The target was a bacterial DUF4911 domain-containing protein.

Target sequence: MIFKLIDDNKKVKMVKKYYKLKRKDISIIQFIIEGYEGMATVTTTDPRAAIIQVSIIPDFLSEIKNVINDLKNKYQMEEINYPEKQQQV

Starting nanobody, numbered sequentially along the chain: QVKLEESGGGLVQAGGSLRLSCAASGSTSSIELMGWFRQAPGKEREFVADIRLGDGITYYADSVKGRFTIYRDNYKNTVYLQMNSLKPEDTAVYYCNAFDSSTGRFYWGQGTQVTVSS

Structure prediction before any mutation:
Amino acid sequence: MIFKLIDDNKKVKMVKKYYKLKRKDISIIQFIIEGYEGMATVTTTDPRAAIIQVSIIPDFLSEIKNVINDLKNKYQMEEINYPEKQQQV
Amino acid sequence: QVKLEESGGGLVQAGGSLRLSCAASGSTSSIELMGWFRQAPGKEREFVADIRLGDGITYYADSVKGRFTIYRDNYKNTVYLQMNSLKPEDTAVYYCNAFDSSTGRFYWGQGTQVTVSS
Repeated sequence: MIFKLIDDNKKVKMVKKYYKLKRKDISIIQFIIEGYEGMATVTTTDPRAAIIQVSIIPDFLSEIKNVINDLKNKYQMEEINYPEKQQQV
Repeated sequence: QVKLEESGGGLVQAGGSLRLSCAASGSTSSIELMGWFRQAPGKEREFVADIRLGDGITYYADSVKGRFTIYRDNYKNTVYLQMNSLKPEDTAVYYCNAFDSSTGRFYWGQGTQVTVSS
């Protein structure tokens, strides 16, 4: 429904959430989350601190939250508030 | 489009030294960080060391501080891991790793075996 209604003249505003991981886990977590095609993308915001951004299509927020909750059973993942524009300072 | 080639692994006695090399090729202009991880049999892959190519600042796992040194060559796209005072617990496959800031992605090499015998 929502793909059909949102349309051509409005952009879906993505939900961005940030997580602190272990460095060794970034690639596998990115692979797993992006395996849910069309729901979210993962970008590494800080490779040394192991901070990733998960950018989520709003309609799939609860599905991606469930995926992340499952991942937390095996991986250290801490949601954080990323101050965003620290790159501009 | 980043390809990493490791070399320098081998068999060495405890207390010995090895130097690993990792050469990056392909679309390398935005590589920000290069480093090493390792994985021993039955264990998870763990961080060893990295170096930020722009400023040369290094970071080490506690288990290797004072024994391993990461550094780069003049071309910025090759890094070395000098491993001194090797211990049997350093036995692992060592993987080169690079972060490309333009894509936000990590790239991995195929690994090189380091075996430290007592």

All structures and binding effects described here were computed rather than measured, and may be mistaken.

Round 1 introduced Leu33→Trp/Phe106→Asn into the starting nanobody, the initial template. Leu33 (CDR1) lay against target Pro47 and Arg48, and Phe106 (CDR3) against target Ile26, Thr44 and Pro47. The variant was predicted to bind much worse and was dropped. It had no reliable pose; crowding by tryptophan or loss of the nonpolar phenyl ring could have been responsible.

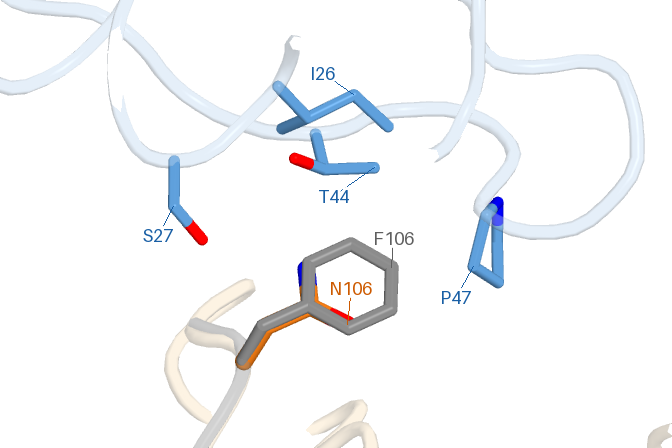
Phe106→Asn on the template's pose near target Ile26, Ser27, Thr44 and Pro47, with the old side chain gray, the new one orange and target residues blue. Dashes in these pictures mark polar contacts in a single prediction; only those that persist from model to model count as bonds in the text.

Round 2 tested Asp50→Asn/Tyr59→Phe in CDR2. Asp50 formed salt bridges with target Arg23 and Arg48, which Tyr59 only grazed. Predicted binding was worse, and the template was kept. The variant could not be placed with confidence, perhaps because a neutral amide cannot balance the two arginines.

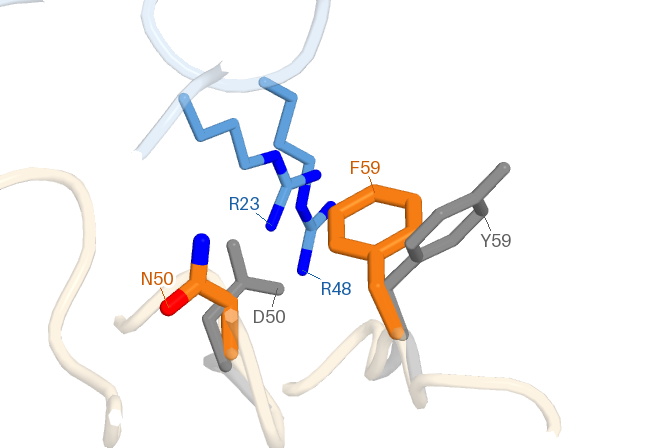
Asp50→Asn/Tyr59→Phe on the template's pose, with target Arg23 and Arg48.

In round 3, Tyr59→Phe/Phe106→Pro altered the marginal contact with target Arg23 and Arg48 and the ring resting on target Ile26, Thr44 and Pro47. This pair was predicted to bind worse. No dependable pose emerged. Proline offers less packing surface and restricts the backbone, either of which may have disturbed CDR3.

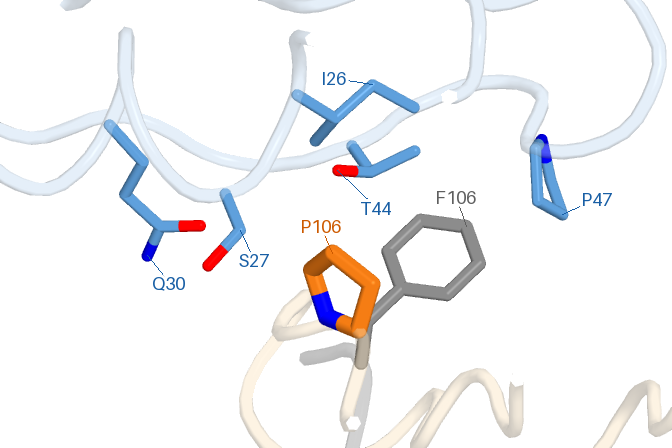
Phe106→Pro with target Ile26, Ser27, Gln30, Thr44 and Pro47.

Round 4 combined Asp50→Ser, at the acid paired with target Arg23 and Arg48, and Thr58→Gly, at a CDR2 residue that brushed target Arg48. Predicted binding was about unchanged, so the template stayed. The nanobody adopted a different pose, with Ser50 against target Phe31 and Gly58 making no consistent contact. The new arrangement may have offset the lost salt bridges.

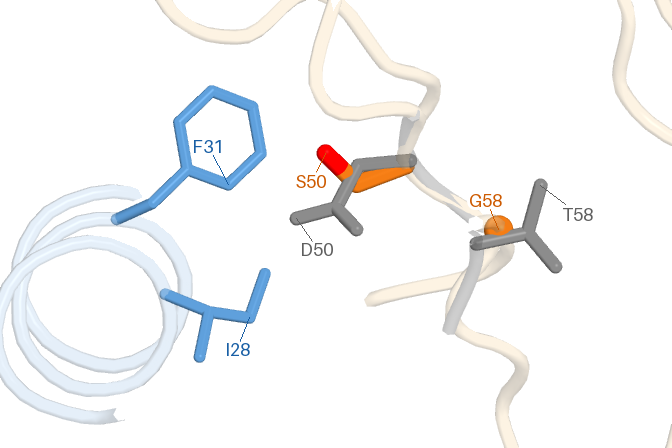
Asp50→Ser/Thr58→Gly with target Ile28 and Phe31, the template laid onto the new pose.

Phe99→Asp/Gly104→Lys followed in round 5. In CDR3, Phe99 covered target Thr44 and Pro47, while Gly104 lightly touched target Thr43 and Thr44. The variant was predicted to bind worse. Its pose was uncertain, but placing a carboxylate on a largely nonpolar contact was a plausible cost.

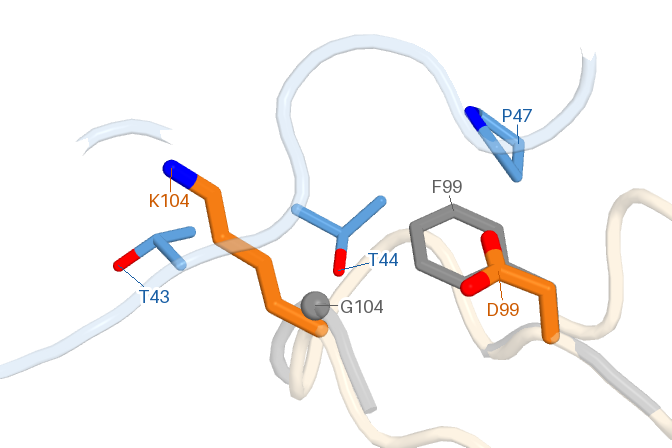
Phe99→Asp/Gly104→Lys on the template's pose, with target Thr43, Thr44 and Pro47.

Round 6 made Leu33→Phe/Phe106→Leu, exchanging the side chains that met target Pro47 and Arg48 (position 33) and target Ile26, Thr44 and Pro47 (position 106). Worse binding was predicted, and no pose was well defined. Both sites remained hydrophobic, so shape may have mattered, particularly the flat ring at 106.

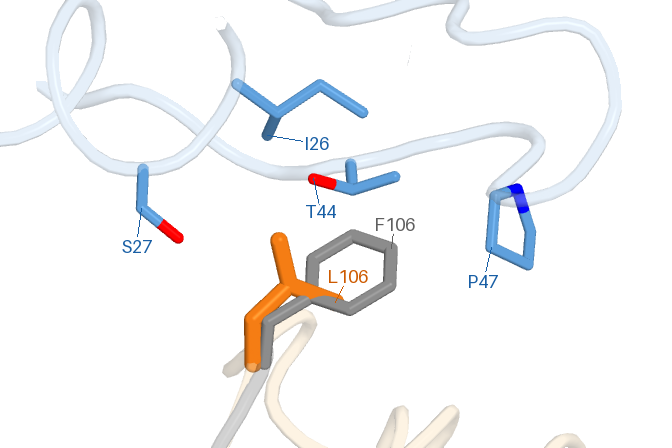
Phe106→Leu on the template's pose, with target Ile26, Ser27, Thr44 and Pro47.

Round 7 examined Phe99→Thr/Arg105→Gln. Phe99 packed against target Thr44 and Pro47, and Arg105, also in CDR3, formed a salt bridge with target Glu34. The mutations were predicted to weaken binding. No trustworthy pose was found, possibly because a ring and a complementary charge were removed together.

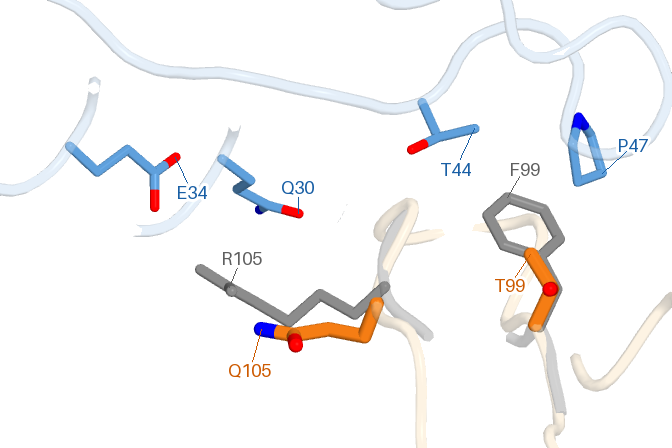
Phe99→Thr/Arg105→Gln on the template's pose, with target Gln30, Glu34, Thr44 and Pro47.

In round 8, Leu33→Phe/Asp50→Trp replaced the leucine beside target Pro47 and Arg48 and the aspartate bridging target Arg23 and Arg48. This design was predicted to bind worse than the template. Its placement was unresolved; a bulky, uncharged indole may have fitted poorly between the arginines.

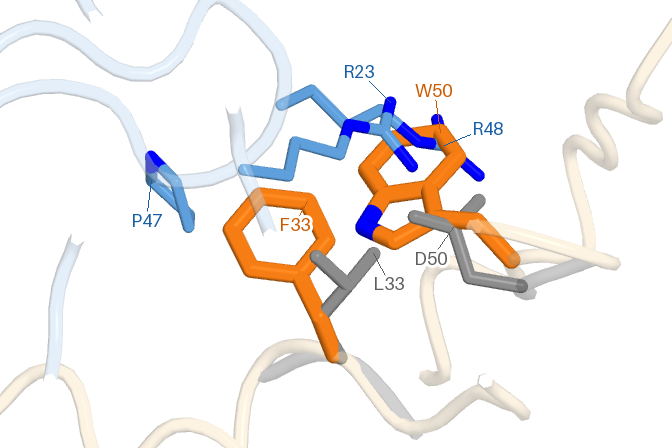
Leu33→Phe/Asp50→Trp on the template's pose, with target Arg23, Pro47 and Arg48.

Round 9 used Phe99→Val/Arg105→His, at the contacts with target Thr44 and Pro47 and with target Glu34, respectively. The prediction was for worse binding, without a settled pose. Valine has less reach than phenylalanine, and histidine is shorter than arginine and mostly neutral, so either contact could have suffered.

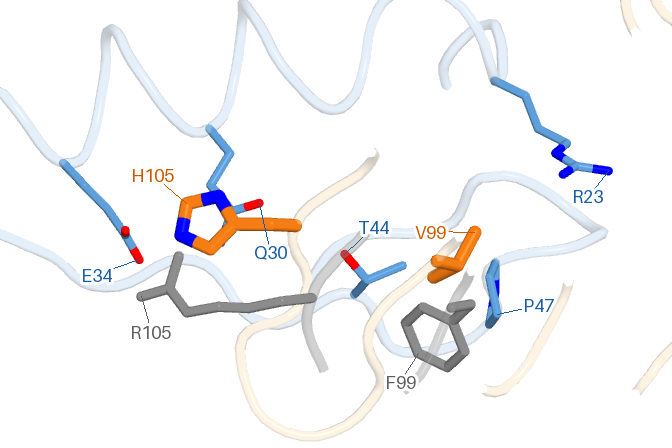
Phe99→Val/Arg105→His with target Arg23, Gln30, Glu34, Thr44 and Pro47.

Leu33→Phe/Phe99→Ala, in round 10, changed two residues that shared target Pro47; Leu33 also touched target Arg48, and Phe99 target Thr44. The variant was predicted to bind worse and gave no credible pose. A methyl group probably could not replace the packing of the ring at 99.

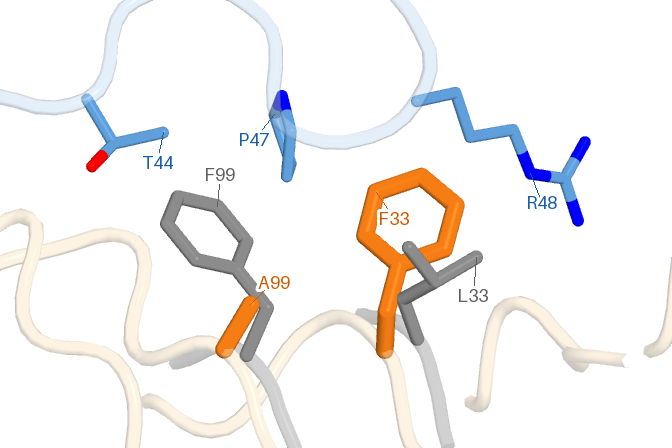
Leu33→Phe/Phe99→Ala with target Thr44, Pro47 and Arg48.

Round 11 paired Asp50→His, at the salt bridges to target Arg23 and Arg48, with Gly104→Leu, at the fringe of target Thr43 and Thr44. Binding was predicted to worsen. The pose was indeterminate, and either the lost negative charge or the branched side chain in the loop might have contributed.

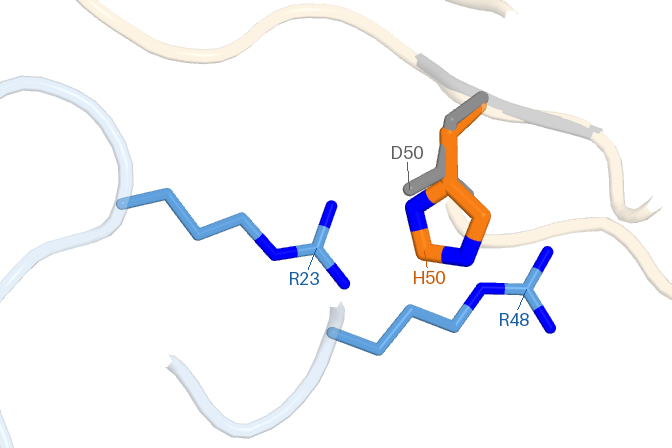
Asp50→His on the template's pose, with target Arg23 and Arg48.

Round 12 introduced Thr58→Asn/Arg105→Phe. Thr58 made only glancing contact with target Arg48, whereas Arg105 paired with target Glu34. This variant was predicted to bind worse, leaving the starting nanobody as the template. No firm pose was obtained. Since phenylalanine cannot form a salt bridge, position 105 was the likelier cause.

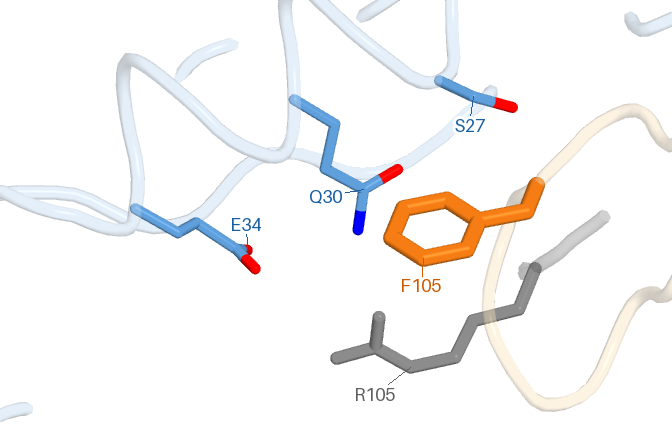
Arg105→Phe with target Ser27, Gln30 and Glu34.

Round 13 tested Leu33→Phe/Asp50→Glu, again at the leucine on target Pro47 and Arg48 and the acid between target Arg23 and Arg48. The variant was predicted to bind much better and became the template. Phe33 packed against target Arg23, which Glu50 only just reached.

Contacts also shifted elsewhere. Nanobody Glu32 and Glu44 gained salt bridges with target Arg48 and Lys74, respectively, and nanobody Arg45 settled against target Phe31. Nanobody Phe47 left target Arg23, Phe106 left target Thr44, and Ile57 lost its backbone hydrogen bond to target Arg48. The gain probably came from this broader rearrangement. Phe33 had appeared in three poorer variants, and neither mutation was tested alone, so the credit belonged to the pair.

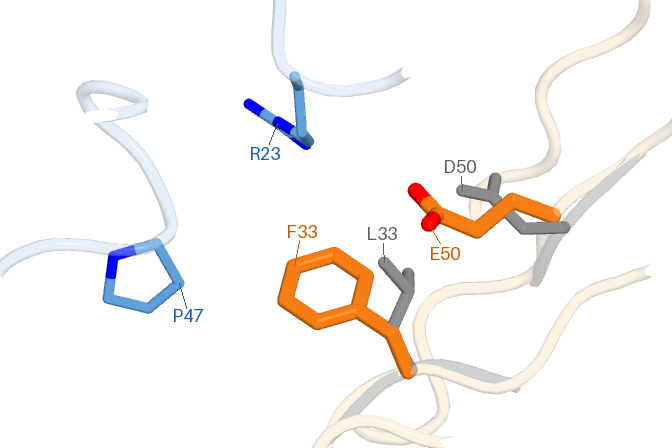
Leu33→Phe/Asp50→Glu with target Arg23 and Pro47, the preceding template laid onto the new pose.

Round 14 added Gly104→Lys/Phe106→Tyr. In the new template, Gly104 shared a backbone-to-backbone hydrogen bond with target Thr44. Phe106 rested on target Ile26 and Ser27, and its backbone hydrogen-bonded to target Gln30. Better binding was predicted, and both mutations were carried forward. Lys104 and Tyr106 kept the same contacts, which therefore did not explain the gain. The result did suggest that lysine at 104 was tolerable and that Phe99→Asp had been the greater liability in round 5, although the templates differed.

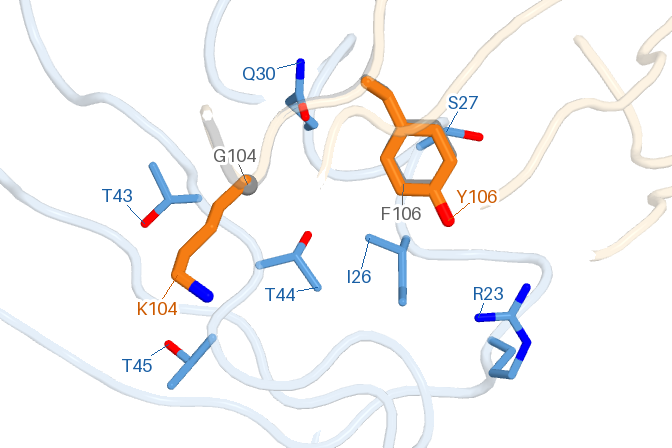
Gly104→Lys/Phe106→Tyr with target Arg23, Ile26, Ser27, Gln30, Thr43, Thr44 and Thr45.

In round 15, the mutations were Phe33→Ile/Arg52→Lys. Phe33 now lay on target Arg23 and Pro47, and Arg52 (CDR2) packed against target Arg48 despite their like charges. The variant was predicted to bind much worse and was set aside. Ile33 scarcely reached target Arg23, Lys52 brought its positive charge close to that arginine, and nanobody Glu32 lost its salt bridge to target Arg48. Reduced packing and poorer charge pairing probably both contributed.

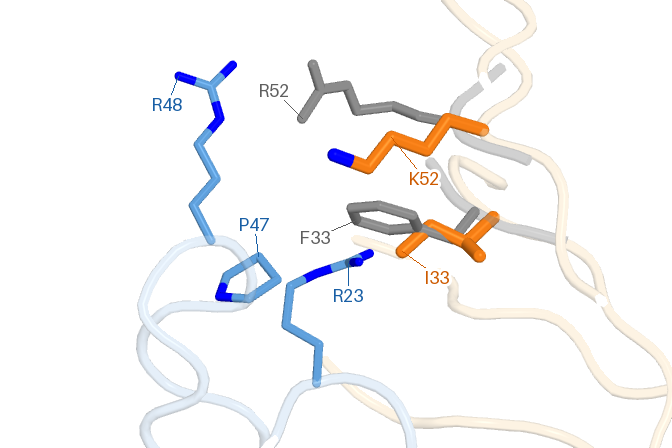
Phe33→Ile/Arg52→Lys with target Arg23, Pro47 and Arg48.

Round 16 examined Arg52→Gln/Arg105→Asn. Arg52 lay against target Arg48, while Arg105 formed a salt bridge with target Glu34, hydrogen-bonded to the backbone of target Val42 and packed on target Thr43. Predicted binding was far worse. The pose changed: Gln52 had no lasting contact, and Asn105 touched and hydrogen-bonded to target Asn81. Losing the several contacts of Arg105 likely outweighed any relief of repulsion at 52.

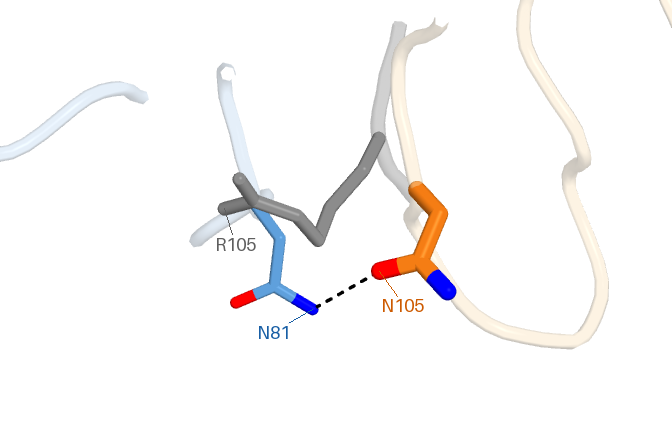
Arg105→Asn with target Asn81, the template laid onto the new pose.

Round 17 made Phe33→Leu/Tyr106→Leu. Phe33 covered target Arg23 and Pro47, and Tyr106 lay on target Ile26 and Ser27, with a backbone hydrogen bond to target Gln30. The variant was predicted to bind much worse and was discarded. It had no reliable pose, suggesting that leucine could not supply the broad packing surface of one or both rings.

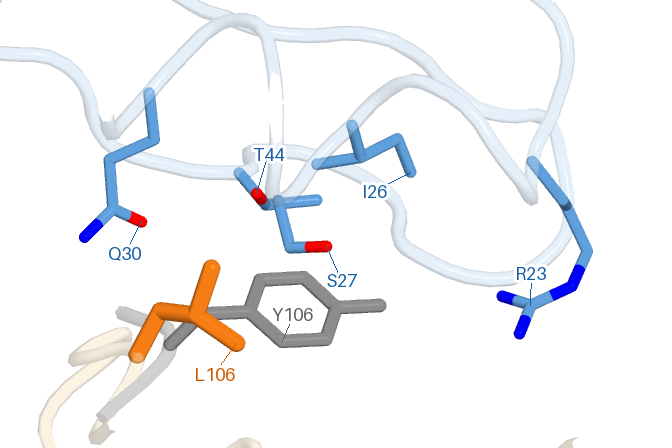
Tyr106→Leu on the template's pose, with target Arg23, Ile26, Ser27, Gln30 and Thr44.

The best design was that of round 14, carrying Leu33→Phe/Asp50→Glu/Gly104→Lys/Phe106→Tyr. It had a confidently modelled interface and was predicted to bind much better than the starting nanobody.

Final sequence: QVKLEESGGGLVQAGGSLRLSCAASGSTSSIEFMGWFRQAPGKEREFVAEIRLGDGITYYADSVKGRFTIYRDNYKNTVYLQMNSLKPEDTAVYYCNAFDSSTKRYYWGQGTQVTVSS

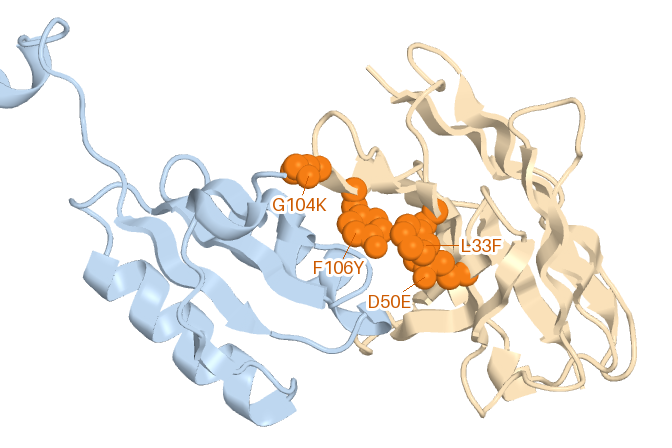
The final complex, with the target pale blue, the nanobody pale orange and side chains differing from the start as orange spheres.

Overall, the predictions favored aromatic packing flanked by complementary charges. Three nanobody rings sat at the interface: Phe33 on target Arg23 and Pro47, Phe99 on target Thr44 and Pro47, and Tyr106 on target Ile26 and Ser27. Arginine was preferred at 105, where it reached target Glu34, Val42 and Thr43. In the final model, nanobody Glu32, Glu44 and Glu50 paired with target Arg48, Lys74 and Arg23, respectively, and the backbone of Lys104 bonded to target Thr44. Framework residues Phe37, Arg45, Phe47 and Trp108 extended the packing over target Lys24, Ser27, Ile28 and Phe31.

The predictions disfavored nonaromatic residues at 99 and 106, replacement of Arg105, and, in the improved template, replacement of Phe33 or Arg52. Removing the acid at 50 was tolerated only in the serine variant, which took a different pose. Because every mutation was tested in a pair, these preferences for individual positions remained inferences.